Designing an antibody Fv against a Pam3 gp18 domain protein

Our target is a Bacillota protein containing a cyanophage baseplate Pam3 plug gp18 domain, and the sequence we use may be just one domain of it. The site is made mostly of loops, with some neighboring strands.

Here is the target: MKNEYIPIDKELCPYEFSIQIGVELFRIEVLYNDVGDFFSVSLYREEEALVLGEKLVYGVPLFADMYTQAFPAPTIVPLDESGEENTVTYDNLGDSVFLVVDNQ

And here is the starting Fv: VH: QVQLQQSGAELVRPGASVTLSCKASGYNVTIFAIHWVKQTPVHGLEWIGTILLVILRPAYNQKFKGKAILTAGKSSSTAYMELRSLTSEDSAVYYCTGWFNGNAYWGQGTLVTVSA VL: DVVMTQTPLSLPVSLGDQASISCRSSQSYVLLNGTIRLHWYLQKPGQSPNLLIYKVSNRASGVPDRFSGSGSGTDFTLKISRVEAEDLGVYFCSQSHGSPTTFGGGTKLEIK

An acidic target loop runs from Asp80 to Asn86, with Asp95 and Asp102 elsewhere in the site and a nonpolar patch around Val77 and Leu79. Numbering is sequential along each chain. I label antibody residues heavy or light, so any unlabeled residue is the target's.

Every structure and binding verdict here comes from computation, not from experiment. Each trial mutates the best design so far, the incumbent, and is compared with it.

Trial 1. We begin with heavy R57H and light R37Y. Heavy Arg57, in CDR-H2, hydrogen-bonds to Asn3 and forms a salt bridge with Asp102. Light Arg37, in CDR-L1, bridges to Asp80, Glu84 and Glu85 and hydrogen-bonds to Ser82. Given these mutations, the binder is predicted to bind far worse. No reliable pose emerges. Losing two positive charges against an acidic surface may be responsible, though we cannot divide the blame.

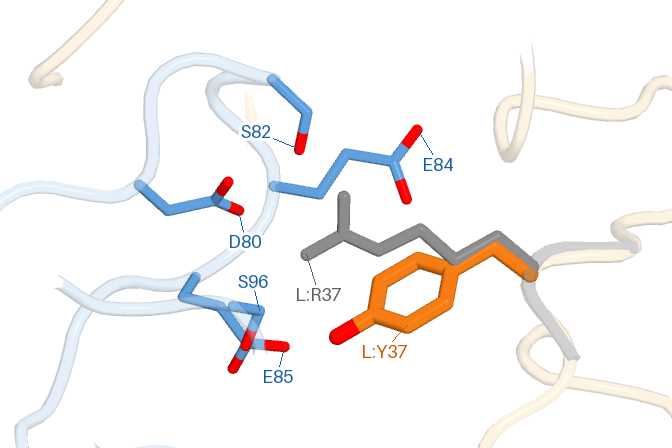
Light R37Y, laid onto the earlier design's pose near Asp80, Ser82, Glu84 and Glu85, with the old side chain gray, the new one orange and target residues blue. Each close-up shows one of several predicted models, with close polar atoms joined by dashes; the text follows the consensus of the predictions, so the two can differ.

Trial 2. Next come heavy T30H and W99I. Heavy Thr30 has no lasting target contact, while heavy Trp99, in CDR-H3, rests against Gly83 and Glu84. Here the model would expect diminished binding. Heavy His30 stays clear of the target, and heavy Ile99 only grazes the loop. Losing the broad indole surface is the likelier cause, although it is not tested alone.

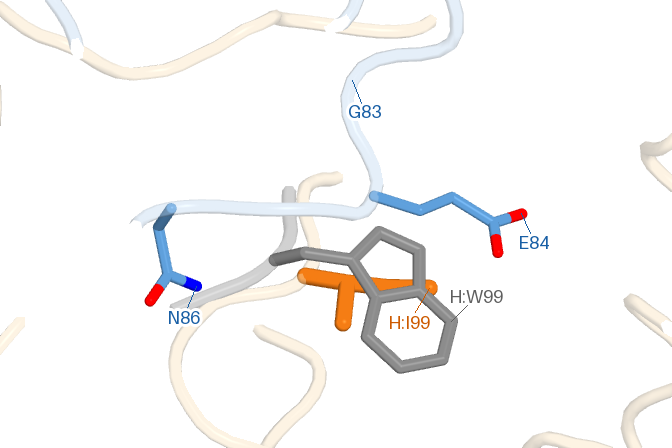
Heavy W99I beside Gly83, Glu84 and Asn86.

Trial 3. Light R37P, on its own, replaces the arginine that reaches Asp80, Ser82, Glu84 and Glu85. The computed result is far weaker binding, and the complex cannot be placed with confidence. Proline offers the carboxylates neither charge nor a hydrogen-bond donor, and it may also distort CDR-L1.

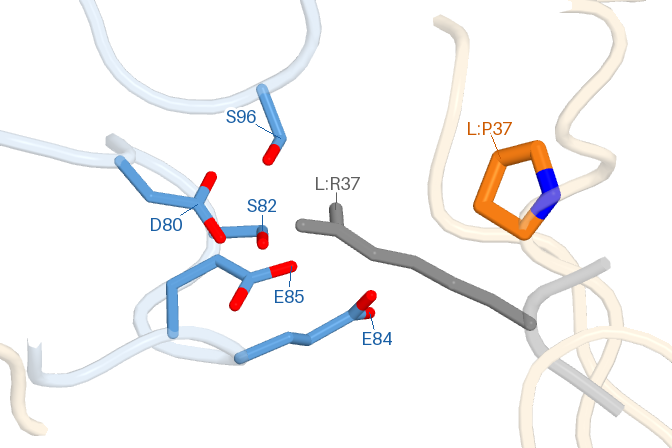
Light R37P with Asp80, Ser82, Glu84 and Glu85.

Trial 4. Heavy A33Q lengthens a CDR-H1 residue that just brushes Gly83. The predicted effect on binding is unfavorable. Yet the glutamine lies against Glu81 and Gly83 and hydrogen-bonds to their backbone, and heavy Leu52 gains Leu79. These contacts do not explain the loss; perhaps the larger side chain is crowded.

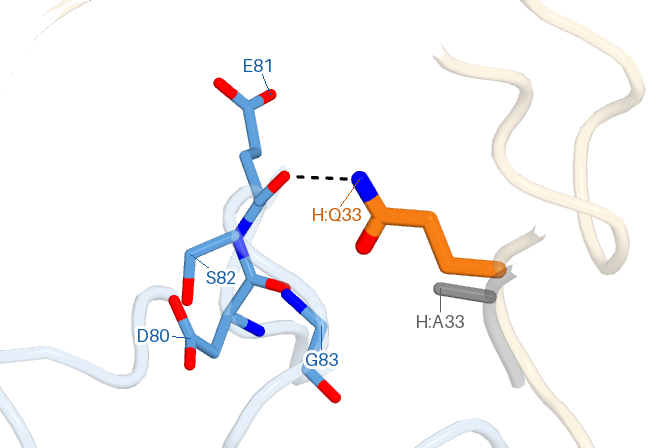
Heavy A33Q beside the target loop from Asp80 to Gly83.

Trial 5. Now we combine heavy F32K, heavy I55E and light L31Y. Heavy Phe32 lies against Tyr58 and Gly59, heavy Ile55 against Asp102, and light Leu31 skims Asp95 and Ser96. This binder is expected to bind much worse, and it has no trustworthy pose. Glutamate beside Asp102 could be repelled, and lysine removes an aromatic contact, but neither is isolated.

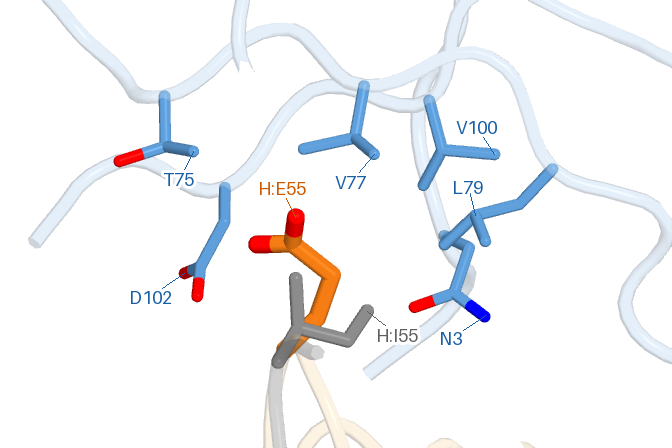
Heavy I55E with Val77, Leu79, Val100 and Asp102.

Trial 6. Take light L31Y alone, at that glancing contact with Asp95 and Ser96. The model would expect improved binding, so this becomes the incumbent. Tyrosine settles against both residues, presumably because its ring spans a gap that leucine leaves. The gain comes even though heavy Arg57 loses its Asp102 salt bridge in this structure. It also points to the heavy mutations as the trouble in trial 5.

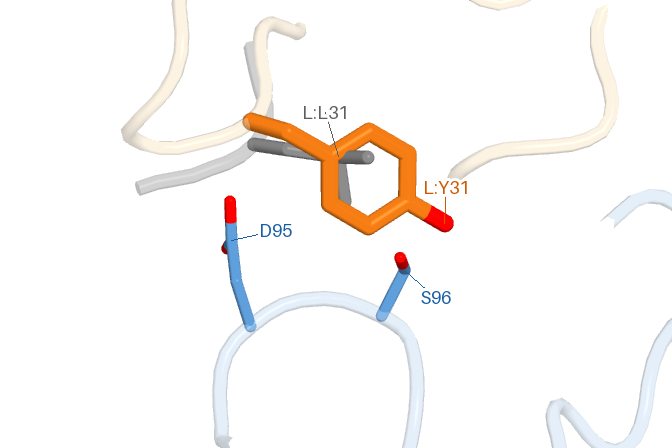
Light L31Y beside Asp95 and Ser96.

Trial 7. We try heavy T50V and F100Y. Heavy Thr50, in CDR-H2, scarcely reaches Glu81, and heavy Phe100, in CDR-H3, holds no consistent contact. The computed binding is tighter, and both are carried forward. Heavy Val50 remains marginal, but heavy Tyr100 now meets Asn86. Heavy Ile31 takes over Tyr58 and Gly59 from heavy Phe32, and heavy Ile55 gains Leu79. The benefit may come from this wider resettling, and neither mutation can claim it alone.

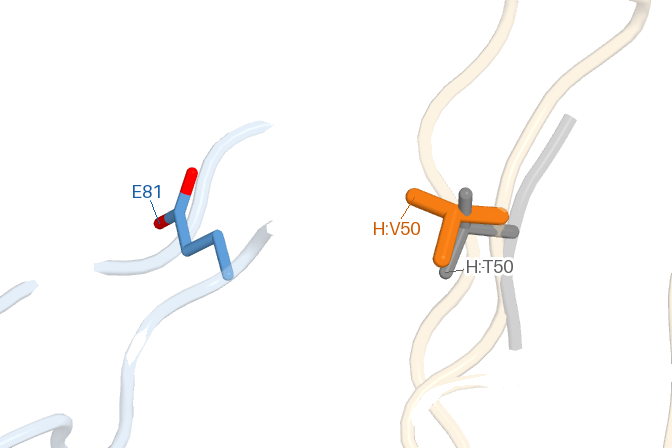
Heavy T50V near Glu81.

Trial 8. The mutations are heavy V54H, light N33D and light R37N. Heavy Val54 sits on Val77 and Leu79, light Asn33 hydrogen-bonds with Asp91 and Asp95, and light Arg37 holds the acidic loop. The predicted effect is strongly unfavorable, with no dependable pose. Plausibly, the light chain becomes too negative for this site, while histidine suits the nonpolar patch poorly.

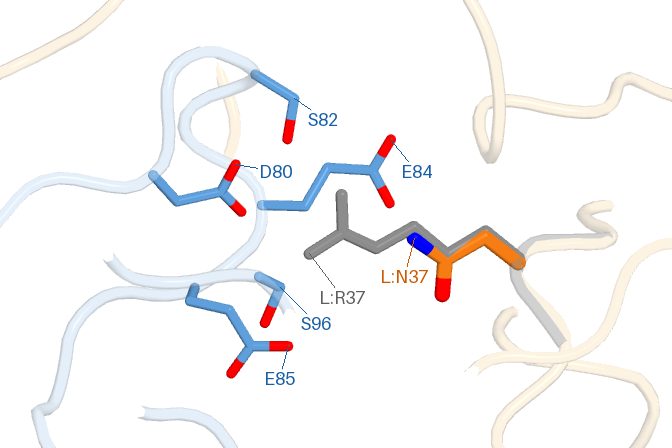
Light R37N, laid onto the earlier design's pose near Asp80, Ser82, Glu84 and Glu85.

Trial 9. Here we pair heavy N101L with light R37G. Heavy Asn101 hydrogen-bonds through its backbone to Asn86, and light Arg37 has its usual salt bridges. The variant is predicted to bind far worse, and its placement is uncertain. Leucine could in principle keep a backbone bond, so I suspect the glycine, which leaves nothing facing the carboxylates.

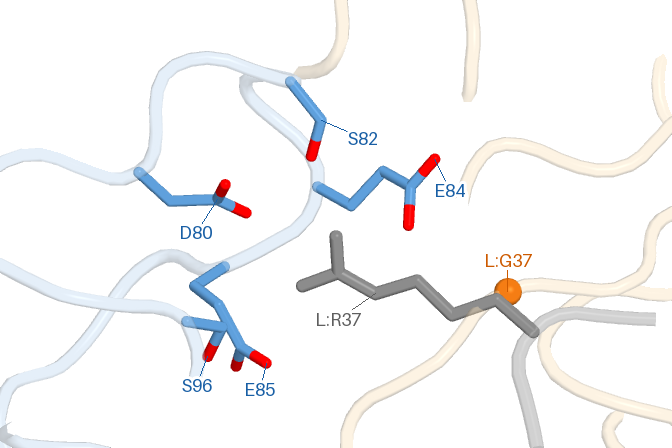
Light R37G with Asp80, Ser82, Glu84 and Glu85.

Trial 10. Consider heavy I31L, heavy R57K and light L32I. Heavy Ile31 touches Tyr58 and Gly59, heavy Arg57 pairs with Asp102 in the current incumbent, and light Leu32 lies on Asp95 with a backbone hydrogen bond. The model would expect reduced binding. Lysine keeps the salt bridge and bonds to Asn3, and light Ile32 preserves the Asp95 contacts. However, heavy Leu31 misses Tyr58 and heavy Val54 leaves Val77, so poorer packing may be the cost.

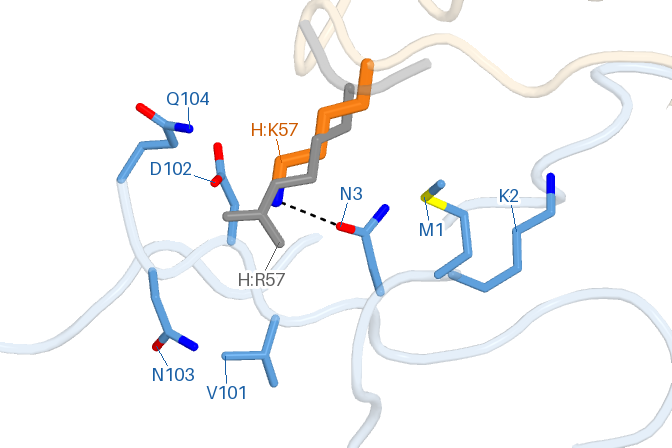
Heavy R57K near Met1, Asn3, Val101 and Asp102.

Trial 11. Next are heavy F32Y and light R37K. Heavy Phe32 now has no regular target contact, while light Arg37 engages Asp80, Ser82, Glu84 and Glu85. The computed binding is far weaker, without a credible pose. Lysine keeps the charge but lacks arginine's flat, multi-donor head, which suggests that charge alone is insufficient. We cannot exclude a contribution from the tyrosine.

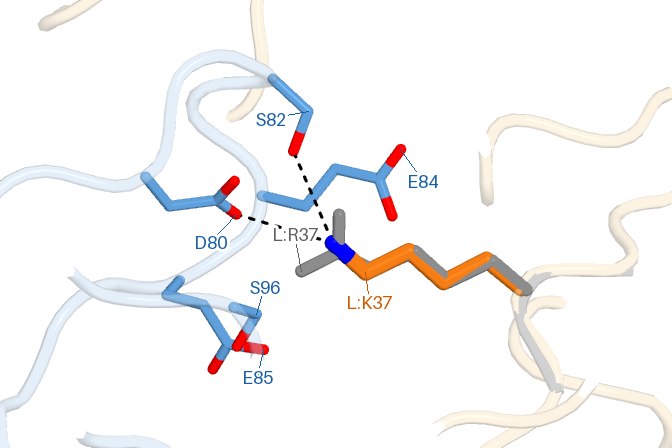
Light R37K with Asp80, Ser82, Glu84 and Glu85.

Trial 12. Heavy H35L replaces a CDR-H1 histidine that touches Ser82 and hydrogen-bonds to its backbone. The predicted effect is roughly null, and the incumbent stays. Leucine hardly reaches Ser82. Heavy Phe32 replaces heavy Ile31 on Tyr58 and Gly59, heavy Ala33 gains Gly83, and heavy Tyr100 loses Asn86. Either the hydrogen bond is worth little, or the repacking offsets it.

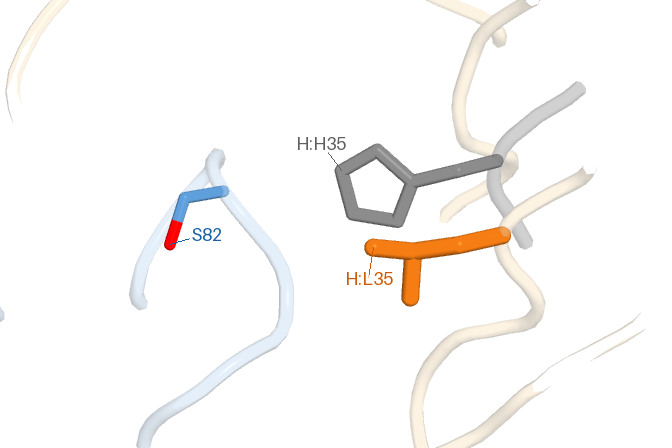
Heavy H35L beside Ser82.

Trial 13. Light L32Y changes the residue that meets Asp95 with both packing and a backbone hydrogen bond. With it, the binder is expected to bind about the same, so we keep leucine. Tyrosine gives up the packing but retains the bond, suggesting that the main chain matters more here than the side chain.

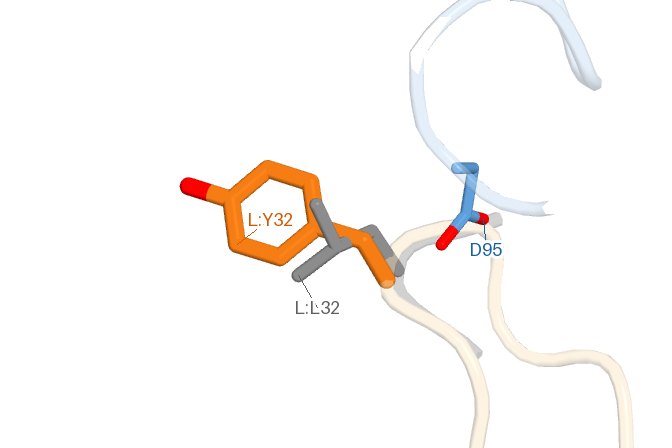
Light L32Y beside Asp95.

Trial 14. We combine heavy Y100Q and light R37Y. Heavy Tyr100 rests on Asn86, and light Arg37 bridges the neighboring acidic residues. The model would expect greatly diminished binding, and it settles on no convincing pose. Both mutations alter contacts with the same target loop, which may be more than this interface can absorb.

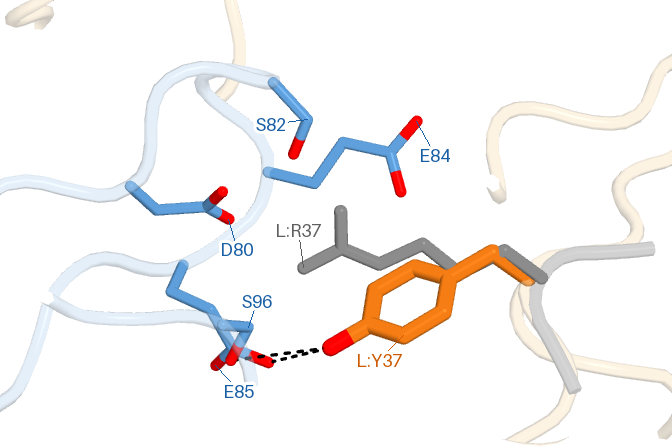
Light R37Y with Asp80, Ser82, Glu84 and Glu85.

Trial 15. Now take heavy R57H and light S96N. Heavy Arg57 pairs with Asp102, and light Ser96, in CDR-L3, hydrogen-bonds to Glu84. Binding is computed to be weaker. Histidine touches and hydrogen-bonds to Asn3 and Asp102, while asparagine keeps the Glu84 bond and adds packing. The lost salt bridge may matter, but trial 6 improved without it, so crowding at Glu84 is also possible.

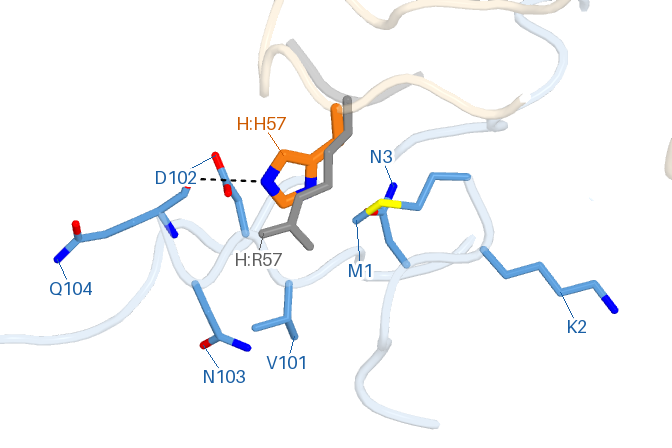
Heavy R57H near Met1, Asn3, Val101 and Asp102.

Trial 16. These mutations are all light: Y31R, R37K and S96D. Light Tyr31 covers Asp95 and Ser96, light Arg37 holds the acidic loop, and light Ser96 bonds to Glu84. The predicted effect is heavily unfavorable, and no pose can be trusted. Aspartate beside Glu84 probably brings repulsion, on top of losing the tyrosine ring and the original arginine.

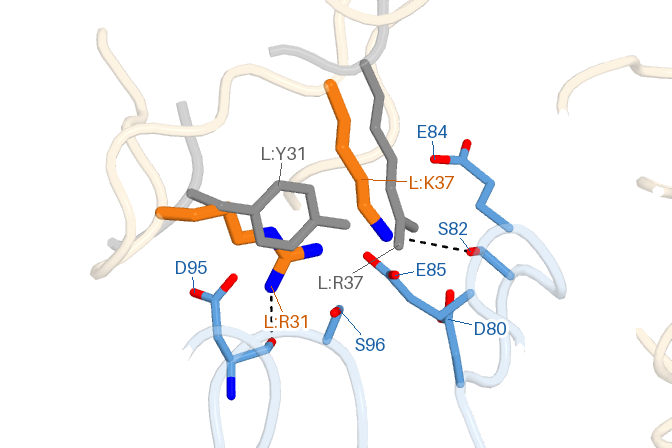
Light R37K and Y31R with Asp80, Glu84, Glu85, Asp95 and Ser96.

Trial 17. We try heavy L52Q, heavy Y100L and light P100S. Heavy Leu52, in CDR-H2, lies against Glu81, heavy Tyr100 against Asn86, and light Pro100, in CDR-L3, has no sustained contact. This binder is predicted to bind better, and all three enter the incumbent. Glutamine packs against Leu79 and hydrogen-bonds to the backbone of Asp80 and Glu81. Heavy Leu100 only brushes Asn86, which heavy Ile31 picks up. Light Ser100 stays off the target, but light Gly98 gains a backbone bond with Ser82 and light Ser99 meets Glu81. Both the new amide and a relaxed CDR-L3 could contribute; we cannot separate them.

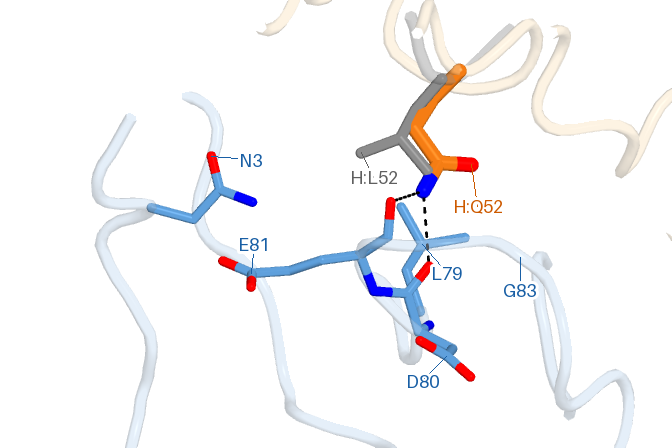
Heavy L52Q beside Leu79, Asp80 and Glu81.

Trial 18. Here are light L32K and R37Y, replacing the leucine on Asp95 and the arginine at Asp80, Ser82, Glu84 and Glu85. The model would expect essentially unaltered binding, so the incumbent stands. Lysine keeps the backbone bond to Asp95. Tyrosine lies against Glu84, Glu85 and Ser96 and hydrogen-bonds to the latter two. Light Asn33 gains bonds to Asp91 and Asp95, while light Gly98 loses Ser82. Compare trials 1 and 14: the arginine is replaceable here, perhaps because trial 17 strengthened other contacts or because lysine restores a positive charge.

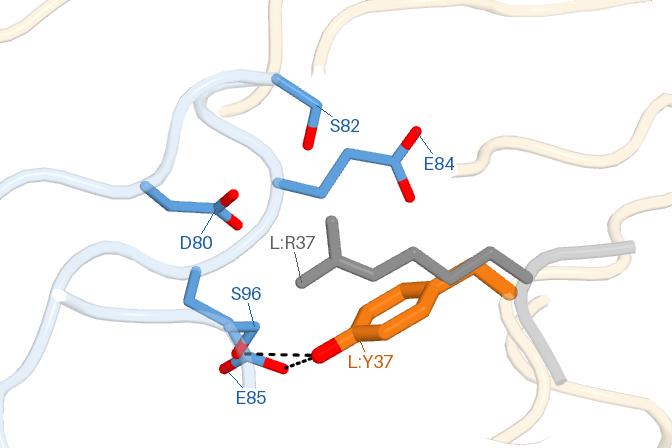
Light R37Y with Asp80, Ser82, Glu84, Glu85 and Ser96.

The best design overall is therefore that of trial 17. Relative to the start, it carries heavy T50V, L52Q and F100L, and light L31Y and P100S. It is predicted to bind far better, with a confidently modelled interface.

Its sequence is: VH: QVQLQQSGAELVRPGASVTLSCKASGYNVTIFAIHWVKQTPVHGLEWIGVIQLVILRPAYNQKFKGKAILTAGKSSSTAYMELRSLTSEDSAVYYCTGWLNGNAYWGQGTLVTVSA VL: DVVMTQTPLSLPVSLGDQASISCRSSQSYVYLNGTIRLHWYLQKPGQSPNLLIYKVSNRASGVPDRFSGSGSGTDFTLKISRVEAEDLGVYFCSQSHGSSTTFGGGTKLEIK

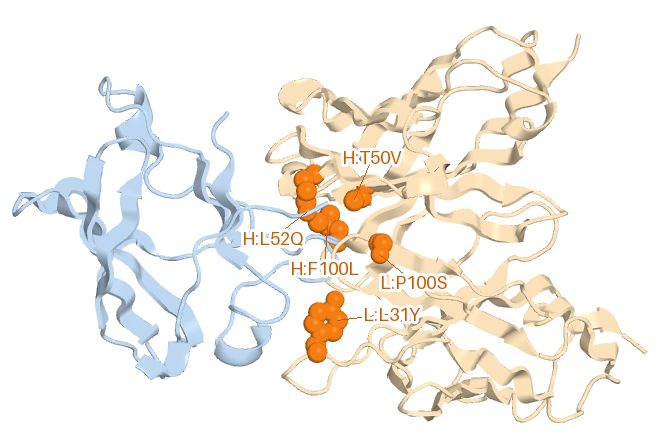
The whole final complex, with the target pale blue, the binder pale orange and side chains that differ from the start as orange spheres.

So what does this target want? The predictions favor surrounding its acidic loop with positive charge and hydrogen-bond donors. Arginine is the most dependable choice at light 37, supported by light His39 and light Ser96 at Glu84 and light Lys55 at Glu85. Tyrosine can stand in, but does so in only one context. Heavy Arg57 serves Asp102 and Asn3, and no variant replacing it keeps pace.

The predictions also favor an aromatic ring at light 31, over Asp95 and Ser96, the one gain isolated to a single mutation. They support keeping heavy Trp99 on Glu84, and branched nonpolar side chains at heavy 31, 54 and 55 for Tyr58, Val77 and Leu79. Glutamine at heavy 52, bonding to the loop's backbone, belongs to the best combination. Light 32 and heavy 35 appear more forgiving.

What they discourage is glutamine in place of the small heavy Ala33, proline at light 37 and, on evidence from combined mutations only, lysine or short side chains at light 37 and new acidic residues facing the target's carboxylates.